Researcher: The binder covers a largely hydrophobic, helical surface on a STAS/SEC14 domain-containing protein from Paracoccaceae.

The target sequence is: MPHRYRIQPERELATFLFNGKLTVAEGAELFLDYVRAADFNPQHVMLCDARGVTEIEASFLSIFTKVARLAPELSRFRHPVVSVVLVSNQTVFGYVRMLEQILDMTTVIKMRPVWTEEEALALAGRTELSFASLFAT

The starting minibinder is: NARERRYEELLARLRAALAEFKSSDPSSSEATKKDAFREFFDIYVELVKVDDDDDDDDDDDDDDDDLGGLDDDFKERIDEVLIAFIAAFQ

The two are predicted to dock like this:
């Protein structure tokens, strides 16, 4: 499974891992699975590791449309919450910035693309020194 | 039919919201621009809900009518509005 999430209630955290080719449909499907999970909490910080993404199939239009289709699920977020996305290349960064713009105008989710584990952990309010323990299976 | 009329109604509202967004005073507050964006988005949410309701329970019914052609026409017209919105937003 190239894309997965894990809810860590004891840490008030949800982690997401993306690998390989990522489409808007796959990202949305994973998000749907997350918000429908029994232990979903809309106040948990979302921490995403997208360094493994090698190809994205997306556009502003496809992202905008998918956000519109997910509006009911997105409305479950009623208080500002951070979604931090660790990236390793400019193309992924650009798509995350598109999604950030759309979410900023339509939701309370504050998405932030970042380039280092240190930056991601700081924005997620974490004191760990690396992703290792947070993403361990 | 009623579904086609609903699509036309929502598309007309979407175009109206786009025109209002484009005519907003450039000196308008950030909150005013956000409100206009949100209005357009909310209409589009309703439109995608109607499109989702096309998923029917059993309905590979081949009535052999031109229903597929209508879907393509609406998609093109919607895409035109969305492209104009994206251009106006940026």

How do they meet?

Modeller: The binder's second helix lies across target Phe64, Ala68 and Met105, with salt bridges to target Arg69. Its third helix reaches target Phe60, Leu61 and Phe64. All structures and binding effects here are computed, not measured. Each round mutates the incumbent, the best design so far, and is judged against it.

Researcher: Up, down or flat: how does p.Val45Lys/p.Leu82Val/p.Ile86Leu affect binding?

Modeller: Flat in the prediction, so the incumbent stays. Binder Lys45 meets target Ala68 and Ala71 as valine does, presumably through its hydrocarbon stem. On the third helix, Val82 and Leu86 add contact with target Phe64, but binder Phe85 and Phe89 lose theirs with the target, perhaps cancelling any gain.

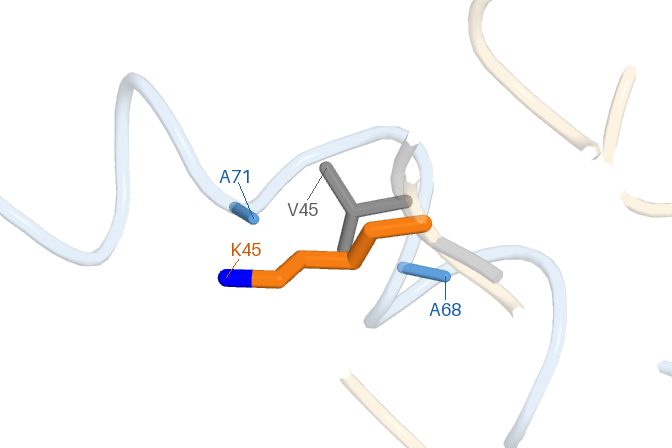
The p.Val45Lys mutation, old side chain gray and new orange, beside target Ala68 and Ala71 in blue. These views use one predicted model apiece and draw its polar contacts as dashes; the description keeps to bonds found in a majority of the models.

Researcher: p.Phe37Val/p.Phe41Tyr/p.Val48Tyr: keep or toss?

Modeller: Toss; predicted binding worsens greatly. The variant cannot be placed reliably, so its contacts are unknown. The incumbent's Phe37 and Phe41 both cover target Phe64 and Thr106; shrinking one and adding a hydroxyl to the other may spoil that fit, as may the bulk of binder Tyr48.

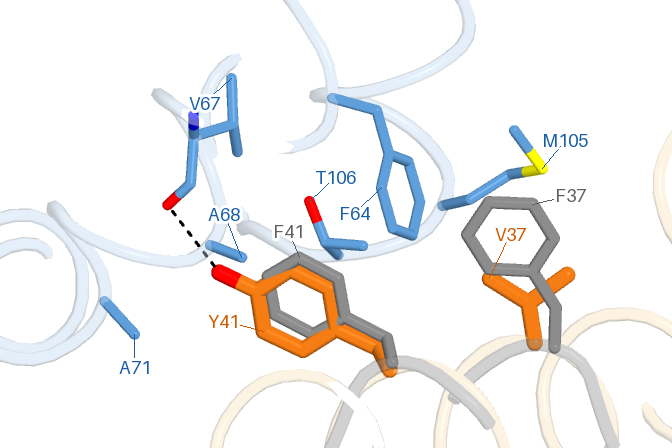
The p.Phe41Tyr/p.Phe37Val mutations with target Phe64, Ala68, Met105 and Thr106.

Researcher: Is binding lost with p.Arg38Tyr/p.Phe40Leu/p.Asp52Ala?

Modeller: Yes, predicted binding falls sharply, with no dependable structure. In the incumbent, Arg38 only grazes the target, Phe40 touches target Phe64, and Asp52 pairs with target Arg69. Alanine cannot form that salt bridge, though any of these mutations could contribute.

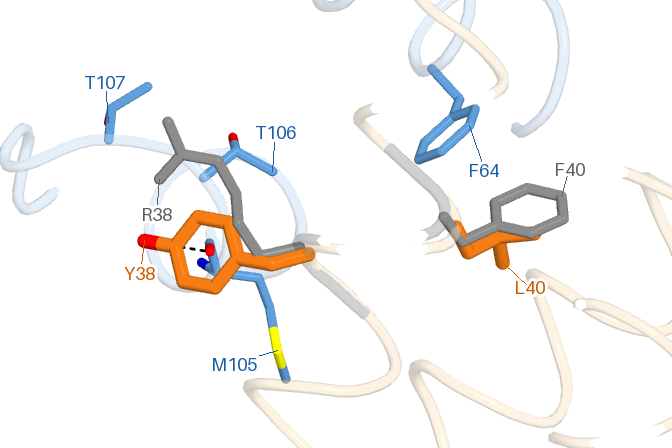
The p.Arg38Tyr/p.Phe40Leu mutations with target Phe64, Met105 and Thr106.

Researcher: Up, down or flat for p.Val48Leu/p.Asp63Gly/p.Asp64Gly?

Modeller: Up in the prediction, making this the incumbent. Binder Leu48 meets target Ala68 and Arg69 as valine does, perhaps more snugly. Binder positions 63 and 64 make no lasting target contact before or after, though glycines might ease repulsion in that acidic stretch. The contacts don't reveal which mutation helps.

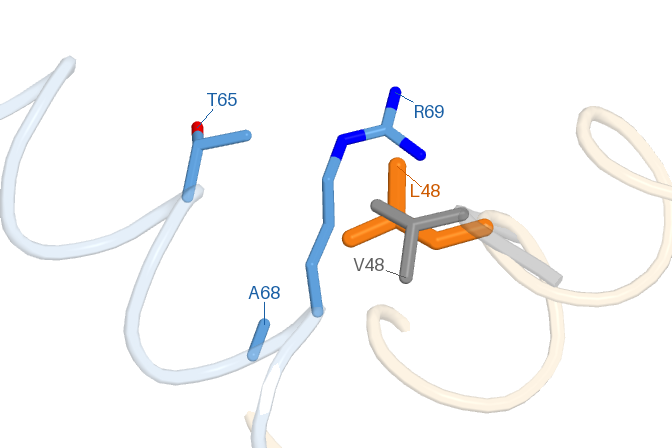
The p.Val48Leu mutation with target Thr65, Ala68 and Arg69.

Researcher: Keep or toss p.Lys34Arg/p.Val45Lys/p.Ile83Val?

Modeller: Toss; modelled binding worsens. Binder Arg34 retains contact with target Met105 and adds a hydrogen bond to target Asp104's backbone, while binder position 83 stays off the interface. Binder Lys45 keeps valine's partners, but Phe41, one turn away, loses target Ala71. The cause is unclear.

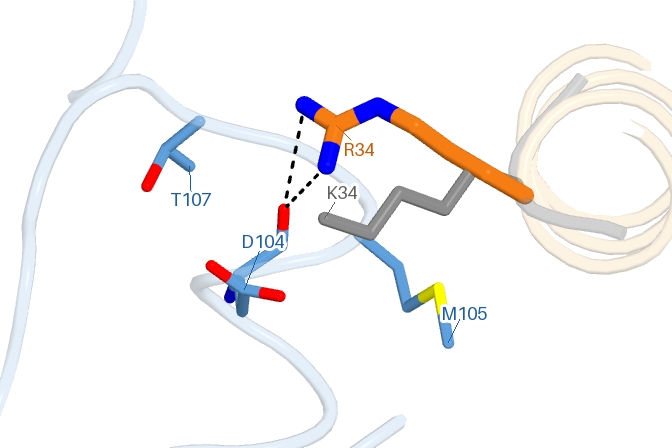
The p.Lys34Arg mutation with target Asp104 and Met105.

Researcher: Is binding lost with p.Arg38Gln/p.Tyr44Phe/p.Leu48Val?

Modeller: Yes, a large decline is predicted. The binder shifts: its Gln38 lacks arginine's hydrogen bond to target Thr106's backbone, its Phe44 lacks tyrosine's bond to target Thr65, and its Val48 no longer reaches target Ala68. Together, those contacts may help align the second helix.

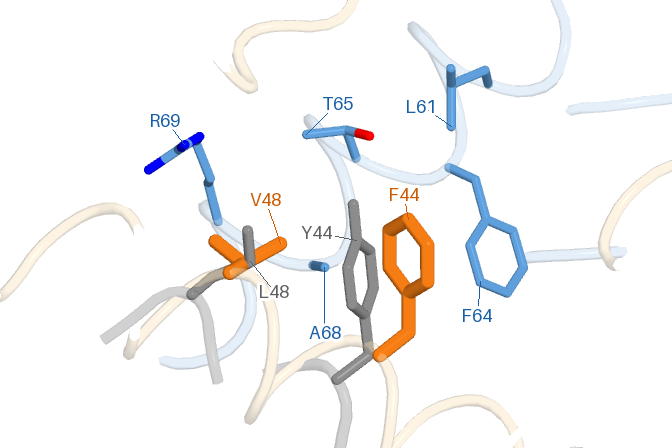
The p.Tyr44Phe/p.Leu48Val mutations with target Phe64, Thr65, Ala68 and Arg69.

Researcher: Does p.Phe41Leu/p.Leu48Ala/p.Ile86Leu leave binding up, down or flat?

Modeller: Far down in the prediction, without a trustworthy placement. The incumbent's Phe41 spans target Phe64, Val67, Ala68, Ala71 and Thr106, and its Leu48 also covers target Ala68. Smaller side chains probably leave this patch underfilled.

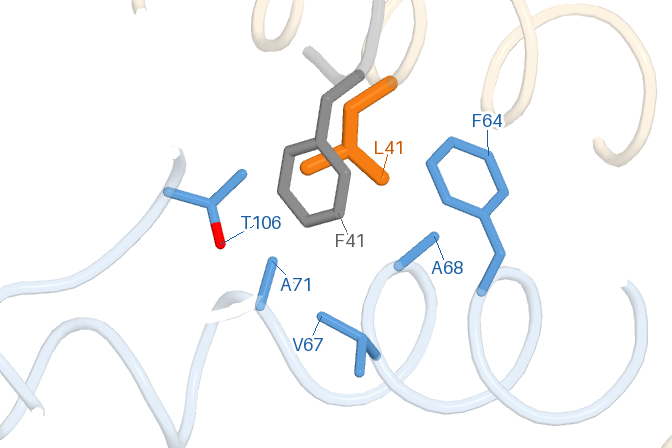
The p.Phe41Leu mutation with target Phe64, Val67, Ala68 and Ala71.

Researcher: p.Phe37Trp/p.Arg38Ala/p.Leu48Met: keep or toss?

Modeller: Toss; computed binding is much worse, and the arrangement is uncertain. Tryptophan may crowd the place binder Phe37 occupies among target Phe64, Met105 and Thr106, while alanine cannot supply arginine's side-chain hydrogen bonding.

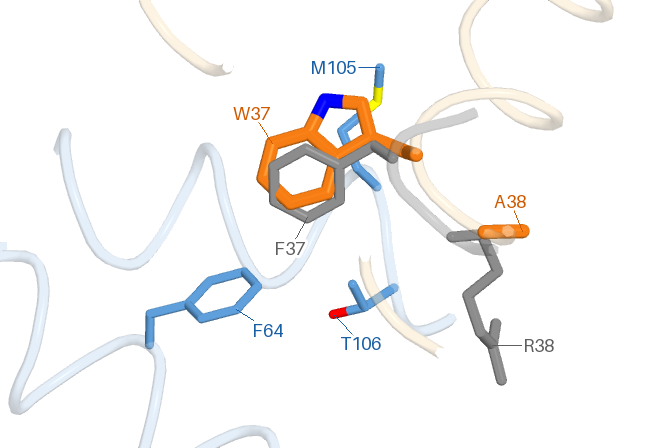
The p.Phe37Trp/p.Arg38Ala mutations with target Phe64, Met105 and Thr106.

Researcher: Is binding lost with p.Leu82Met/p.Phe85Asp/p.Phe89Lys?

Modeller: Yes, predicted binding declines. The binder moves, and its position 82 trades target Leu61 and Phe64 for Phe60. Binder Asp85 gives up target Phe64, and binder Lys89 leaves target Phe60, merely brushing target Gln101 and Met105. Charged groups seem poor substitutes for rings against this aromatic surface.

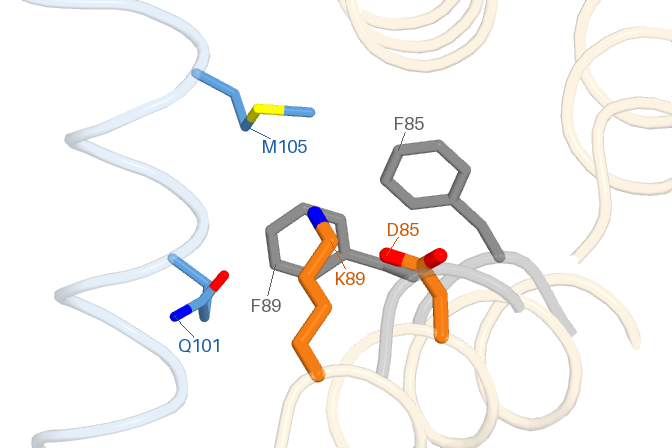
The p.Phe89Lys/p.Phe85Asp mutations with target Gln101 and Met105, the old binder overlaid on the new pose.

Researcher: Up, down or flat with p.Phe37Trp/p.Leu48Val/p.Phe89Asp?

Modeller: Down, steeply, in the prediction. Binder Trp37 retains target Phe64 and Met105 but loses Thr106. Binder Val48 loses target Ala68, and binder Asp89 abandons target Phe60. Other third-helix contacts disappear too, suggesting poorer hydrophobic coverage by both helices.

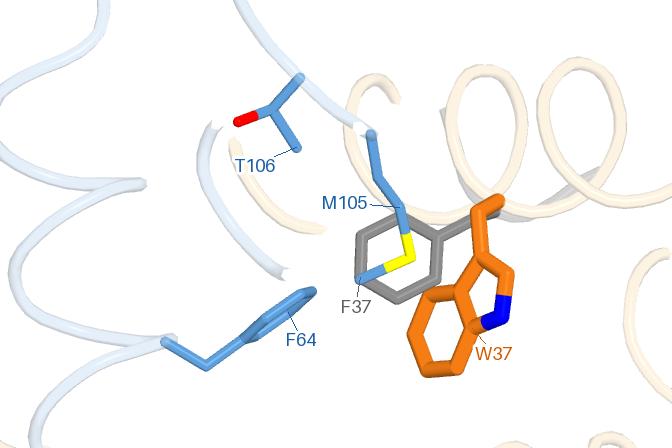
The p.Phe37Trp mutation with target Phe64, Met105 and Thr106.

Researcher: Keep or toss p.Phe41Tyr/p.Tyr44Val/p.Phe85Ile?

Modeller: Toss; expected binding is far weaker. The binder shifts, and its Tyr41 misses target Ala71. Its Val44 keeps only target Phe64, losing the hydrogen bond to target Thr65, and its Ile85 disengages. The short, branched replacements probably lack the rings' reach.

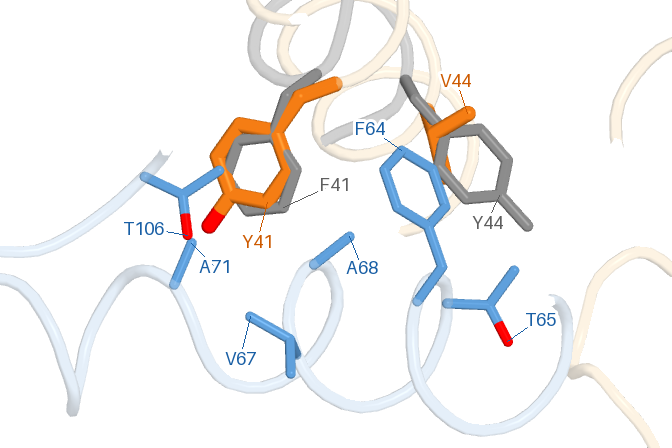
The p.Phe41Tyr/p.Tyr44Val mutations with target Phe64, Thr65, Ala68 and Ala71.

Researcher: Is binding lost with p.Phe40Ile/p.Phe41Trp/p.Val45Thr?

Modeller: Yes, modelled binding drops heavily. Binder Ile40 loses target Phe64, and neither Trp41 nor Thr45 on that helix retains target Ala71. The binder resettles, its Phe37 and Arg38 leaving target Thr106. Shape seems to matter here as well as hydrophobicity.

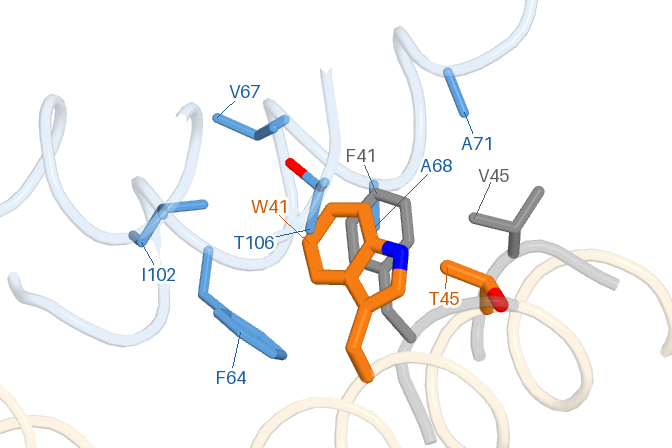
The p.Phe41Trp/p.Val45Thr mutations with target Phe64, Ala68, Ala71 and Thr106.

Researcher: p.Phe40Trp/p.Tyr44Val/p.Ile86Trp: up, down or flat?

Modeller: Down, by prediction. Binder Trp40 adds target Phe60, and binder Trp86 trades target Leu61 for Met98 and Gln101. But binder Val44 loses target Thr65 and Ala68, while binder Phe85 and Phe89 lose their aromatic partners. The tryptophans' extra reach apparently fails to compensate.

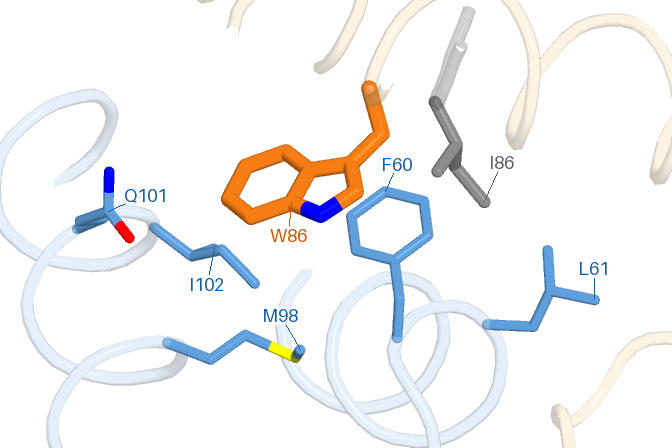
The p.Ile86Trp mutation with target Phe60, Leu61, Met98 and Gln101.

Researcher: For binding, keep or toss p.Arg38Lys/p.Leu48Phe/p.Phe89Met?

Modeller: Toss; predicted binding worsens greatly. Binder Lys38 touches target Thr106 without arginine's hydrogen bond, and binder Ile86 loses target Leu61. Yet binder Phe48 adds target Thr65, and binder Met89 retains target Phe60. These modest changes don't explain so large a drop.

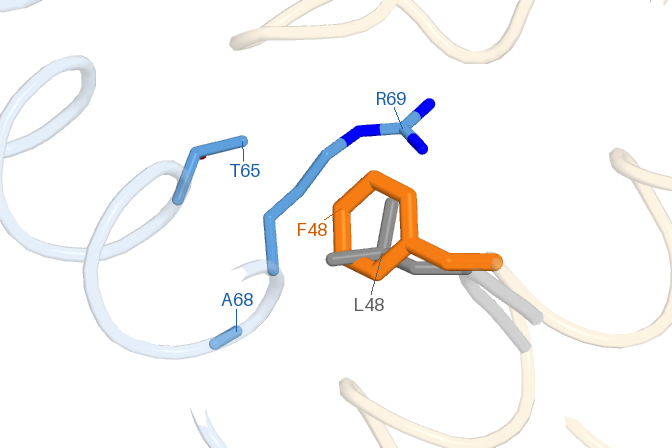
The p.Leu48Phe mutation with target Thr65, Ala68 and Arg69.

Researcher: Is binding lost with p.Arg38Tyr/p.Val45Leu/p.Leu48Glu?

Modeller: Yes, computed binding falls a long way, and no reliable arrangement emerges. Binder Glu48 could in principle pair with target Arg69, but it brings charge where leucine covers target Ala68. The binder's new Tyr38 and larger Leu45 may also fit poorly.

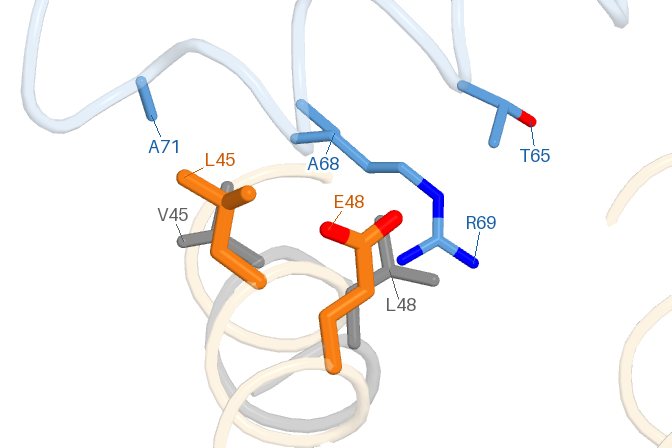
The p.Leu48Glu/p.Val45Leu mutations overlaid on the earlier design's pose, with target Ala68, Arg69 and Ala71.

Researcher: Up, down or flat for p.Phe37Tyr/p.Phe40Ile/p.Phe41Tyr?

Modeller: Far down in the prediction, with a structure too uncertain to read. The incumbent's phenylalanines here all gather around target Phe64. Burying hydroxyls without partners is costly, which, along with losing the ring at binder position 40, may explain it.

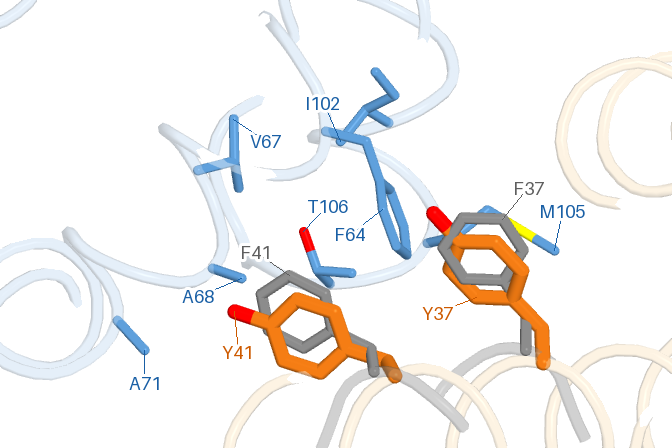
The p.Phe41Tyr/p.Phe37Tyr mutations with target Phe64, Val67, Met105 and Thr106.

Researcher: p.Lys34Arg/p.Asp52Glu/p.Phe85Leu: keep or toss?

Modeller: Toss; modelled binding weakens. Binder Arg34 gains a salt bridge to target Asp104, binder Glu52 preserves the one to target Arg69, and binder Leu85 still meets target Phe64. Binder Ile86 loses target Leu61, so the third helix may sit less well, but the contacts offer no clear explanation.

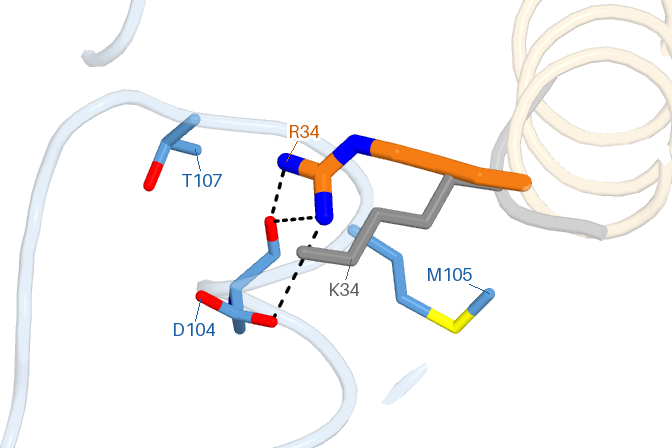
The p.Lys34Arg mutation beside target Asp104 and Met105.

Researcher: Is binding lost with p.Arg38Leu/p.Leu82Val/p.Ile86Leu?

Modeller: No, a gain is predicted, and this becomes the incumbent. Binder Leu38 rests against target Thr106 without the hydrogen bond, so that bond appears dispensable. Binder Val82 keeps its partners, while binder Leu86 retains target Phe60 and swaps Leu61 for Phe64. Binder Asp79 and Ile83 now reach target Leu61, and binder Gln90 meets target Phe60, suggesting a better-seated third helix. The same mutations at binder positions 82 and 86 come out flat in the first round, in different company, so no single mutation earns the credit.

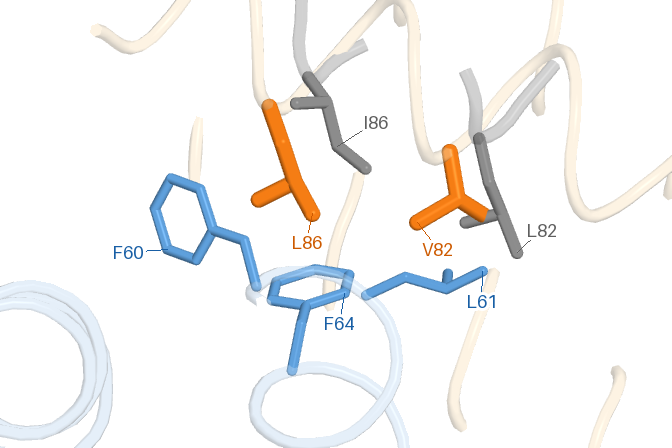
The p.Ile86Leu/p.Leu82Val mutations with target Phe60, Leu61 and Phe64.

Researcher: Up, down or flat with p.Ser27Thr/p.Leu48Val/p.Asp51Ala?

Modeller: Flat, by prediction, so the incumbent stays. Binder loop position 27 remains off the interface. Binder Val48 loses target Ala68, and binder Ala51 loses aspartate's salt bridge to target Arg69, for which binder Asp52 may suffice. This cautions against attributing earlier gains or losses to leucine versus valine at binder position 48.

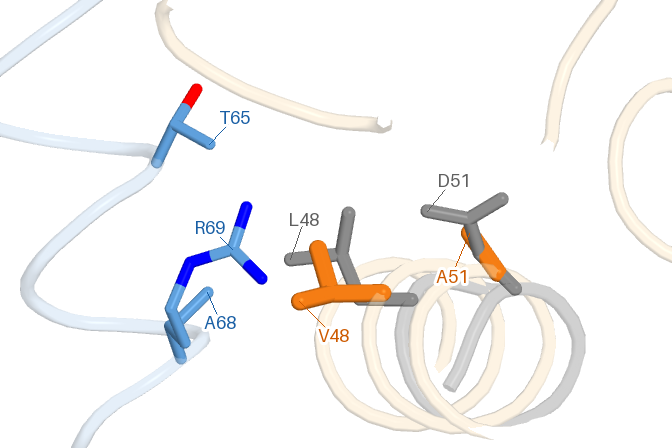
The p.Leu48Val/p.Asp51Ala mutations with target Thr65, Ala68 and Arg69.

Researcher: Which design is best overall?

Modeller: The one carrying p.Arg38Leu/p.Val48Leu/p.Asp63Gly/p.Asp64Gly/p.Leu82Val/p.Ile86Leu. It is predicted to bind far better than the start, with a confidently modelled interface.

Its sequence is: NARERRYEELLARLRAALAEFKSSDPSSSEATKKDAFLEFFDIYVELLKVDDDDDDDDDDDDGGDDLGGLDDDFKERIDEVVIAFLAAFQ

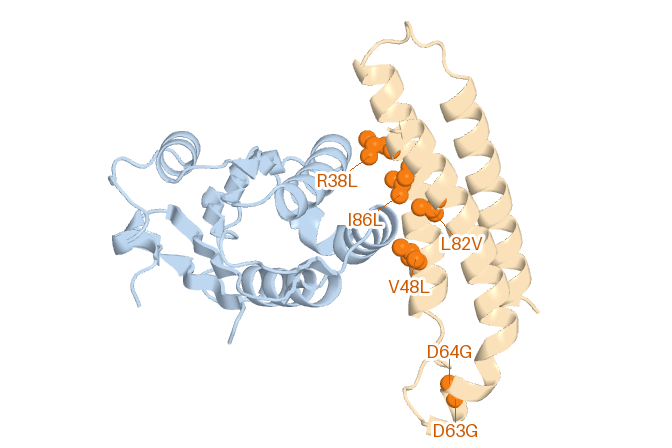
The whole final complex, target pale blue and binder pale orange, with side chains that differ from the start as orange spheres.

Researcher: What does this target want from a binder?

Modeller: The predictions favor an aromatic cluster around target Phe64: phenylalanines at binder positions 37, 40, 41 and 85, plus binder Tyr44, which hydrogen-bonds to target Thr65. Over target Phe60 and Leu61, they favor a nonpolar face made of binder Val82, Ile83, Leu86 and Phe89. Along the second helix, they favor Leu38, Val45 and leucine or valine at 48, with an acidic side chain near target Arg69.

They disfavor variants that shrink, enlarge or hydroxylate the central phenylalanines, replace binder Tyr44, or put charge at binder positions 85 and 89. Because the mutations come in groups, each preference is an inference, but preserving the close hydrophobic fit looks more valuable than adding bulk or another salt bridge.